# Fitting a nanobody to a PTS EIIA domain

How does a binder cover a patch of greasy side chains while satisfying the polar groups around it? Burying nonpolar surface is usually favorable, but taking water away from an amide or a charge is costly unless a new partner replaces it. This site on a PTS EIIA type-1 domain-containing protein from Halolactibacillus poses both problems, with leucine, methionine and phenylalanine alongside asparagine, glutamine and glutamate.

The target sequence is: MISKLFKKENRVIKIKSPVSGRLISIEDVGDKTFASKALGEGVAIIPSKGSVRAPFSGKVLMVANTKHAIGLESEDGIQVIIHIGIDTVKREGEGFNVELKEGVEHVDEGDLLVTFDNETMVKEGVDTTVLLIVTETNGHTLSKILSQGMVEEGESDVSEFIRKKV

The starting nanobody is: QVQLVESGGGLVQPGGSLRLSCAASGFSFSIAFMYWVRQAPGKGPEWLSHMSPSGSSIKYTDSVKGRFTISRDNAKNTLYLQMNSLKPDDTAVYYCVALDVQTDLRLYWGQGTQVTVSS

Predicted complex (target, then binder):
Amino acid sequence: MISKLFKKENRVIKIKSPVSGRLISIEDVGDKTFASKALGEGVAIIPSKGSVRAPFSGKVLMVANTKHAIGLESEDGIQVIIHIGIDTVKREGEGFNVELKEGVEHVDEGDLLVTFDNETMVKEGVDTTVLLIVTETNGHTLSKILSQGMVEEGESDVSEFIRKKV
Amino acid sequence: QVQLVESGGGLVQPGGSLRLSCAASGFSFSIAFMYWVRQAPGKGPEWLSHMSPSGSSIKYTDSVKGRFTISRDNAKNTLYLQMNSLKPDDTAVYYCVALDVQTDLRLYWGQGTQVTVSS
Repeated sequence: MISKLFKKENRVIKIKSPVSGRLISIEDVGDKTFASKALGEGVAIIPSKGSVRAPFSGKVLMVANTKHAIGLESEDGIQVIIHIGIDTVKREGEGFNVELKEGVEHVDEGDLLVTFDNETMVKEGVDTTVLLIVTETNGHTLSKILSQGMVEEGESDVSEFIRKKV
Repeated sequence: QVQLVESGGGLVQPGGSLRLSCAASGFSFSIAFMYWVRQAPGKGPEWLSHMSPSGSSIKYTDSVKGRFTISRDNAKNTLYLQMNSLKPDDTAVYYCVALDVQTDLRLYWGQGTQVTVSS
């Protein structure tokens, strides 16, 4: 019993919140593509500020030309896309700043990735809800995903996986 | 208009090889995640492999590991699937699928190409 409990705890992979704010169910997001979970399970966060941080250590798979989306892969091989706002590709990069240094392909958990003008965008009527979508589980088993509560960027756990057996 | 056009399918004997190609247009291929998916008659879709935009991450489902190789040429906007050691169970329609992060995270599907592995 105790040995299995210690193995289970060592096998837990945690995914941090990319932004500070209030979690909502991804099914309540106002865009059908995201709400359908066609790409995988995910969380949605109504941000309280415009700093986006790495939810884990890993590599950068892509940054959208319009800077509203970032793809990452964790050291455990889990892939996520962080999508900032709804319909924000239409801004063509206005109000987004990539904080990663040019050519950087690796990030540490909590590293600042992108900033965006959350207050300005909200005043303009933009839905700034941030989505973290798990697009590849790498064979790990999703054990927990949150849909409510307040979270802090780079600190709060929003999802957990059980690491696959090697 | 987004287009994905698969080619290279056909009839092949067990143990043979085929190379599938997918010509892409109408979106930013070089920053898209690209997938190969197959569907056999009477079965649901099976997601076989995908690769990140730069090729820095490549994933395979267990049923094709060691036999199939995904690759891409971003200069030519083309995705490939090299299929070796083909088995009758590999008989299916093979689809090229793109995840375009530049618009709205839409999945775009090609028309598919038939692969038949039979004596």

Every structure and outcome here is a prediction, and none rests on a binding measurement. Residues are numbered sequentially along each chain, without an antibody numbering scheme.

The nanobody starts with all three binding loops engaged. Phe33 in CDR1 rests on target Leu61 and Met62, CDR2 makes polar contacts with target Glu73 and Gln79, and leucines in CDR3 gather around target Leu39. Each mutant is built from the best design so far and compared with it.

## CDR3 and the target's Asn65 loop

What does Ser28Thr/Leu105Ile do? It is predicted to strengthen binding, and both substitutions are kept. In CDR1, residue 28 only grazes target Asn65, before and after. In CDR3, Ile105 retains leucine's contacts with target Phe34, Leu39 and His83 but gives up Ile81, which binder Val101 picks up. Binder Leu99 leaves target Leu39. Branching closer to the backbone may let CDR3 settle differently, though neither substitution is tested alone.

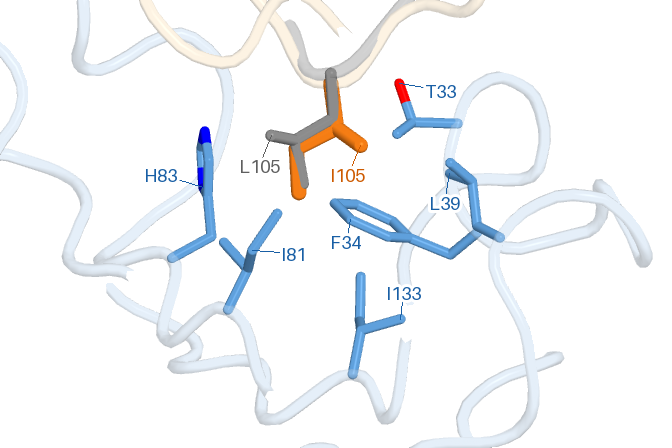
Leu105Ile beside target Phe34, Leu39, Ile81 and His83, with the old side chain in gray, the new one in orange and target residues in blue. In every panel, a dashed line is a polar contact in that particular model; the text counts only contacts that most of the models share.

How does Gln102Asp/Thr103Ile fare? The modelled interaction gets stronger, so this CDR3 pair is carried forward. Like glutamine, Asp102 lies against target Asn65 and hydrogen bonds to its backbone, but it also bonds to the side chain. A short carboxylate may suit this polar loop. Residue 103 still only brushes target Val89, while binder Val101 trades target Ile81 for Ala64.

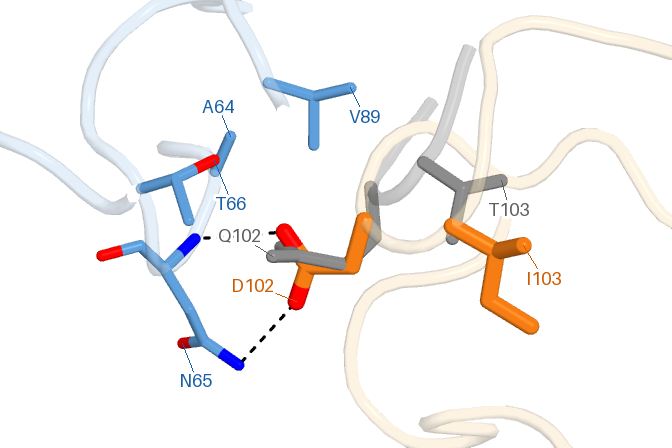
Gln102Asp/Thr103Ile with target Ala64, Asn65, Thr66 and Val89.

## Around target Leu61

What happens with Ser52Val/Asp102Gln? This mutant ranks far worse and is dropped. Val52 in CDR2 sits against target Leu61, as serine does. Gln102 exchanges the bond to the target's Asn65 side chain for one to Thr66. Nearby, binder Phe33 replaces Leu99 on target Ile81, and binder Val101 loses target Ala64. These modest shifts do not readily explain so large a fall.

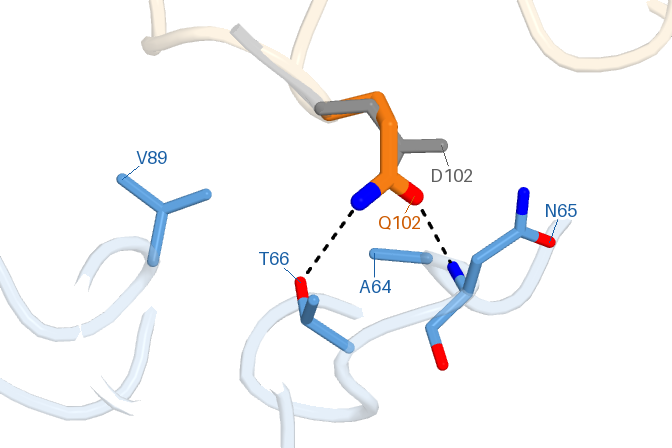
Asp102Gln with target Ala64, Asn65, Thr66 and Val89.

Where does Phe29Val/Ile31Phe/Ser52Val land? It is predicted to bind better and becomes the best design so far. In CDR1, residue 29 has no lasting target contact in either form, and Phe31 skims only Asn65, whereas isoleucine also skims Met62 and Ala64. Val52 stays on target Leu61, and its neighbor Ser54 gains hydrogen bonds to that residue's backbone. The substitutions may therefore act indirectly, by adjusting how the loops sit.

Binder Phe33 again replaces Leu99 on target Ile81, Val101 again leaves target Ala64, and Asp102 loses its bond to the target's Asn65 side chain, so that bond seems dispensable. Since Val52 is tolerated here, Gln102 is the likelier cause of the previous fall.

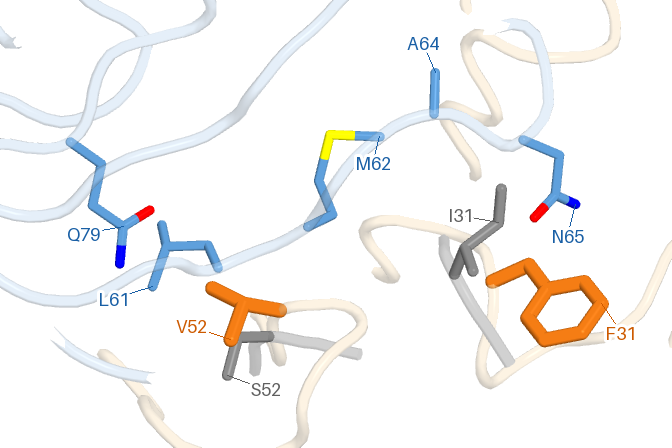
Ser52Val and Ile31Phe with target Leu61, Met62, Ala64, Asn65 and Gln79.

What is the effect of Ser56Tyr/Arg106His? The pair is predicted to weaken binding and is not kept. Ser56 in CDR2 makes a backbone hydrogen bond with target Lys59, whereas tyrosine simply leans on that lysine. Binder Ser54 also loses a bond to the backbone of target Leu61. In CDR3, His106 turns a faint contact with target Thr33 into a hydrogen bond, apparently too little to offset the changes in CDR2.

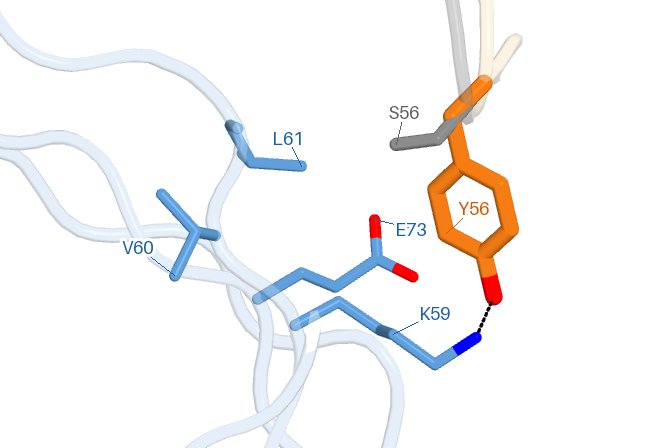
Ser56Tyr with target Lys59, Val60, Leu61 and Glu73.

## The nonpolar surface under CDR3

How does the complex respond to Ser56Glu/Ile103Thr/Ile105Arg? The mutant is far inferior by the score, and it cannot be placed reliably on the target. In the best design so far, Ser56 bonds with target Lys59, Ile103 grazes target Val89, and Ile105 now rests on target Thr33, Phe34 and Leu39. Arginine would bring a charge to that largely nonpolar patch, a plausible cost that cannot be separated from the other changes.

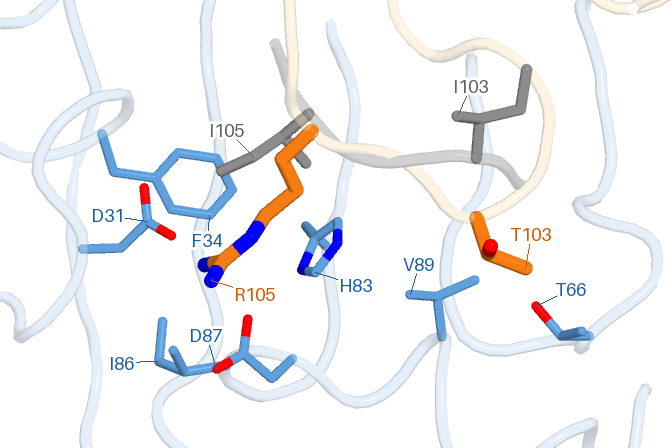
Ile105Arg and Ile103Thr laid onto the earlier design's pose, near target Asp31, Phe34, His83, Asp87 and Val89.

What comes of His50Ile/Val101Asn? The modelled interaction gets much weaker. His50 in CDR2 hydrogen bonds to target Gln79 and lies against Glu136, while isoleucine, with no polar group in its side chain, hardly reaches either. Asn101 in CDR3 still meets target Met62 and Ala69 but loses the backbone hydrogen bond with His68. Binder Ser54 also loosens its hold on target Leu61. Each substitution seems to mismatch its surroundings, putting a hydrocarbon by polar groups or an amide by nonpolar ones.

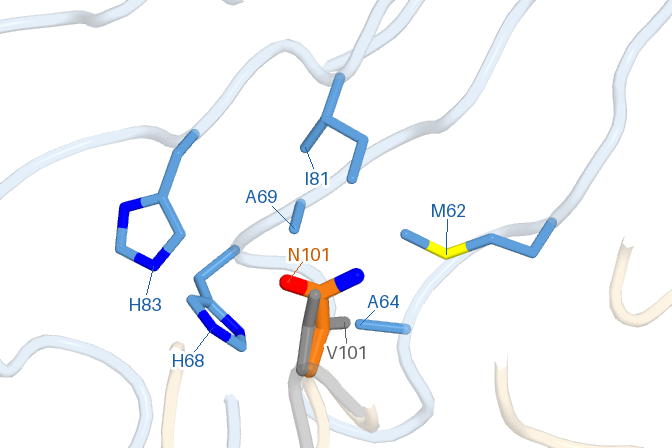
Val101Asn with target Met62, Ala64, His68 and Ala69.

And Asp102Gln/Ile105Phe? It is predicted to bind far worse. Asp102 at this stage bonds to the backbone of target Asn65 and Thr66 and to the Thr66 side chain, whereas glutamine engages only Asn65. Phe105 leaves isoleucine's patch for target Met62, Ala69, Ile81 and His83. It may crowd its binder neighbors, since Phe33 loses target Ile81 and Val101 loses target His68 and Ala69. New bonds from binder Asp104 to target His68 and His83 do not make up the difference.

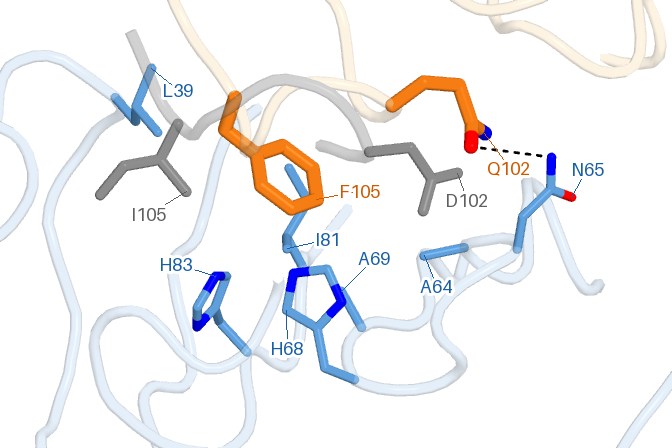
Asp102Gln/Ile105Phe with target Leu39, Asn65, His68, Ala69, Ile81 and His83.

## CDR2 and its neighboring loops

What follows from Pro53Phe/Ser56Gln/Lys59Asn, all in CDR2? The mutant ranks much worse, with no dependable model of the complex. Binder Lys59 ordinarily forms a salt bridge with target Glu73, lies along Glu136 and bonds to Asn138. A short, neutral asparagine cannot supply that charge. The mutant also replaces the rigid proline on target Met62 and the small serine beside the target's own Lys59, so several causes are possible.

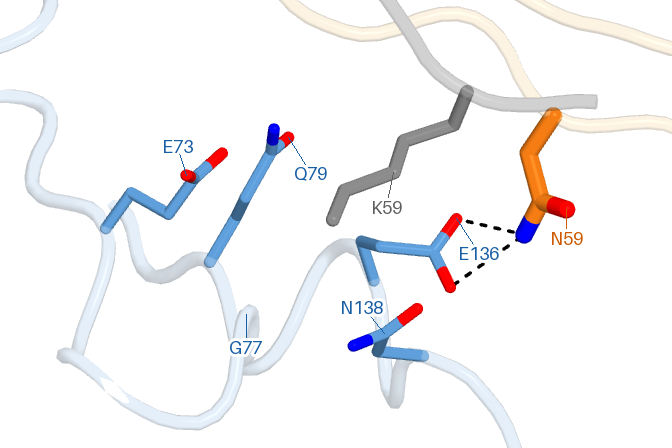
Binder Lys59Asn with target Glu73, Gln79, Glu136 and Asn138.

How does Phe31Ile/Val52Leu compare? It is predicted to weaken binding sharply, and its position on the target is uncertain. Residue 31 reverts to its starting identity, replacing a ring that only brushes target Asn65. Leucine adds a carbon where Val52 meets target Leu61. Space there may be tight, or Phe31 may help shape CDR1.

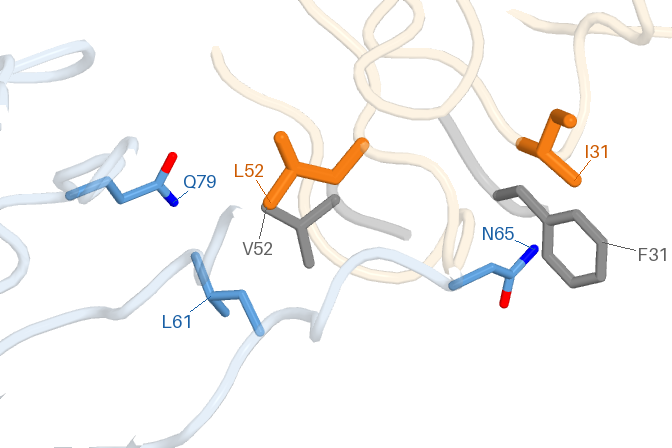
Phe31Ile/Val52Leu with target Leu61, Asn65 and Gln79.

What about Ser54Arg/Leu99Gly/Asp102Glu? By the score it is greatly inferior, and no clear binding arrangement emerges. Bulky arginine replaces a serine that bonds to the backbone of target Leu61. In CDR3, glycine removes the Leu99 side chain, which is back on target Leu39 in the best design so far. Glutamate keeps the charge of Asp102 but may overshoot the target's Asn65 loop. Any of these could contribute.

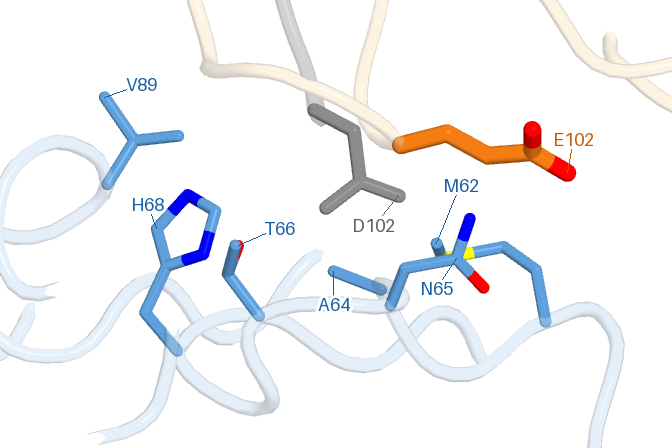
Asp102Glu with target Ala64, Asn65, Thr66 and His68.

Which way does Ser54Asp/Asp102Gly/Ile105Leu move the prediction? This mutant is predicted to bind much worse, and its contacts cannot be trusted. Aspartate lacks the hydroxyl that Ser54 can offer the backbone of target Leu61, and glycine has no side chain to offer target Asn65 and Thr66. Leu105 already fits against target Phe34 and Leu39 in the starting design, which makes the other substitutions likelier suspects.

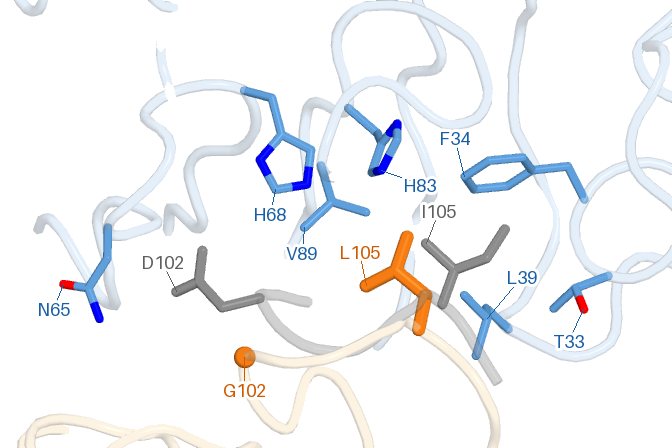
Ile105Leu and Asp102Gly laid onto the earlier design's pose, near target Thr33, Phe34, Leu39, Asn65 and His83.

What does Val52Leu/Leu107Ile bring? It ranks far worse, without a convincing placement on the target. Both substitutions keep the hydrocarbon but change its shape, at target Leu61 for residue 52 and at target Leu39 for residue 107 in CDR3. Both mutants carrying Leu52 fall steeply, which suggests a size limit there without proving one.

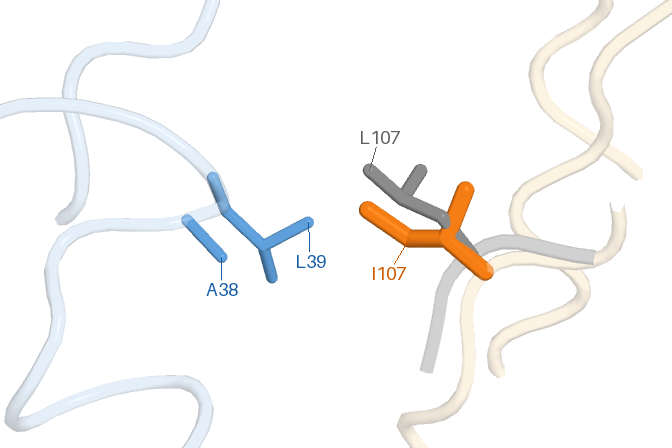
Leu107Ile laid onto the earlier design's pose, beside target Ala38 and Leu39.

## CDR1 over target Met62 and Ile81

How does Phe33Met/Ile103Val turn out? The modelled interaction becomes far weaker. Binder Phe33 spans target Met62 and Ile81, while methionine merely grazes Gln79. Val103 loses what little contact isoleucine has with target Val89. CDR2 loosens too, with Ser54 losing contacts to target Leu61 and Lys59 its bond to target Asn138. The missing ring is the likelier cause, since a flexible chain is a poor stand-in for a broad, flat face.

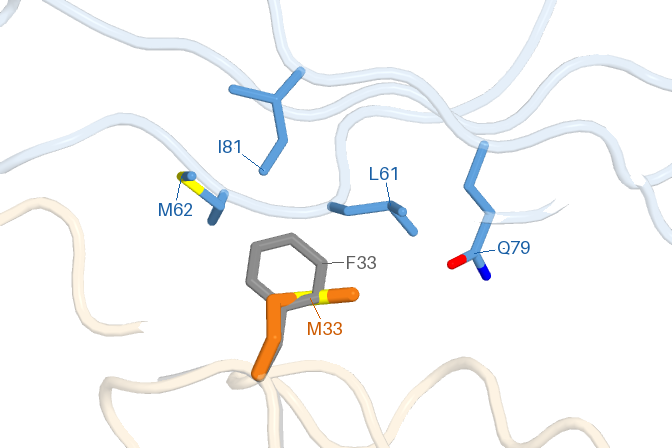
Phe33Met with target Leu61, Met62, Gln79 and Ile81.

What results from Phe33Tyr/Ile105Phe? The mutant is predicted to bind worse and is set aside. Tyr33 preserves the ring's contacts with target Met62 and Ile81. Phe105 keeps target Phe34 and Leu39, trading Thr33 for Ile81 and His83, and binder Asp102 regains its bond to the target's Asn65 side chain. The contacts do not explain the decline, though a buried hydroxyl at 33 or excess bulk at 105 might.

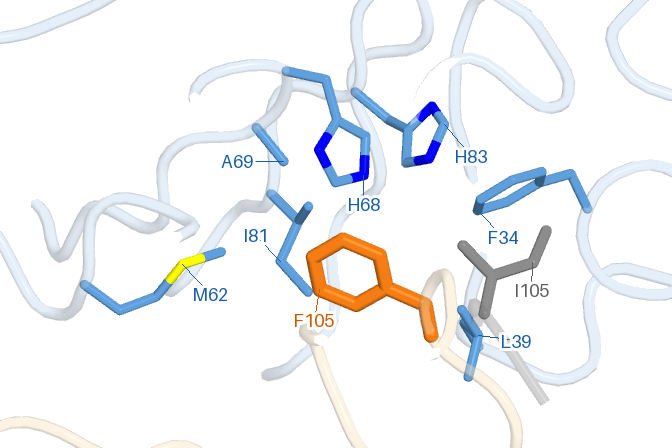
Ile105Phe with target Phe34, Leu39, Ile81 and His83.

## The whole interface

The best design overall is the one reached with Phe29Val/Ile31Phe/Ser52Val, which also carries Ser28Thr/Leu105Ile and Gln102Asp/Thr103Ile. It ranks far better than the starting nanobody, and its interface is predicted with confidence.

Its sequence is: QVQLVESGGGLVQPGGSLRLSCAASGFTVSFAFMYWVRQAPGKGPEWLSHMVPSGSSIKYTDSVKGRFTISRDNAKNTLYLQMNSLKPDDTAVYYCVALDVDIDIRLYWGQGTQVTVSS

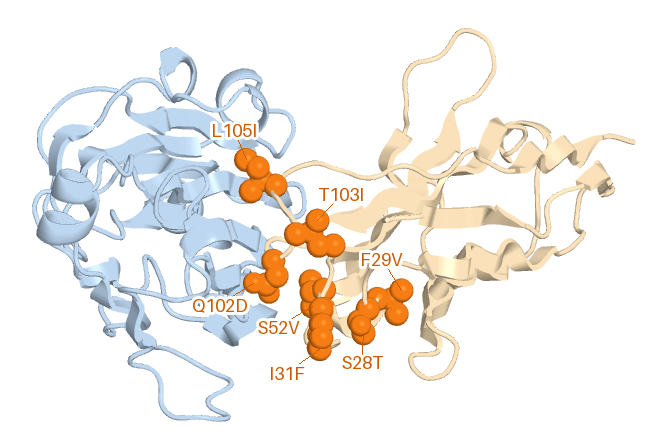
The final complex, with the target in pale blue, the binder in pale orange and side chains that differ from the start as orange spheres.

Because substitutions always come in groups here, the preferences at single positions are inferences. For the nonpolar surface, the predictions favor a phenylalanine at binder position 33 over target Met62 and Ile81, with Pro53 and Val101 also on Met62 and a compact Val52 on target Leu61. Binder Leu99, Ile105 and Leu107 supply aliphatic cover for target Leu39.

Around that surface, they favor closely matched polar groups: a short Asp102 for target Asn65 and Thr66, small serines at 54 and 56 along the strand bearing target Leu61, His50 and Ser57 for target Gln79, and a positive Lys59 opposite target Glu73.

The predictions go against mutants that lengthen or remove the side chain at 102, enlarge Val52 or the serines at 54 and 56, put a charge or a ring at 105, or lose the ring at 33. They also disfavor mutants that strip the polar group from 50 or the charge from 59. Against this target, they favor side chains that match their patch in size as well as chemistry.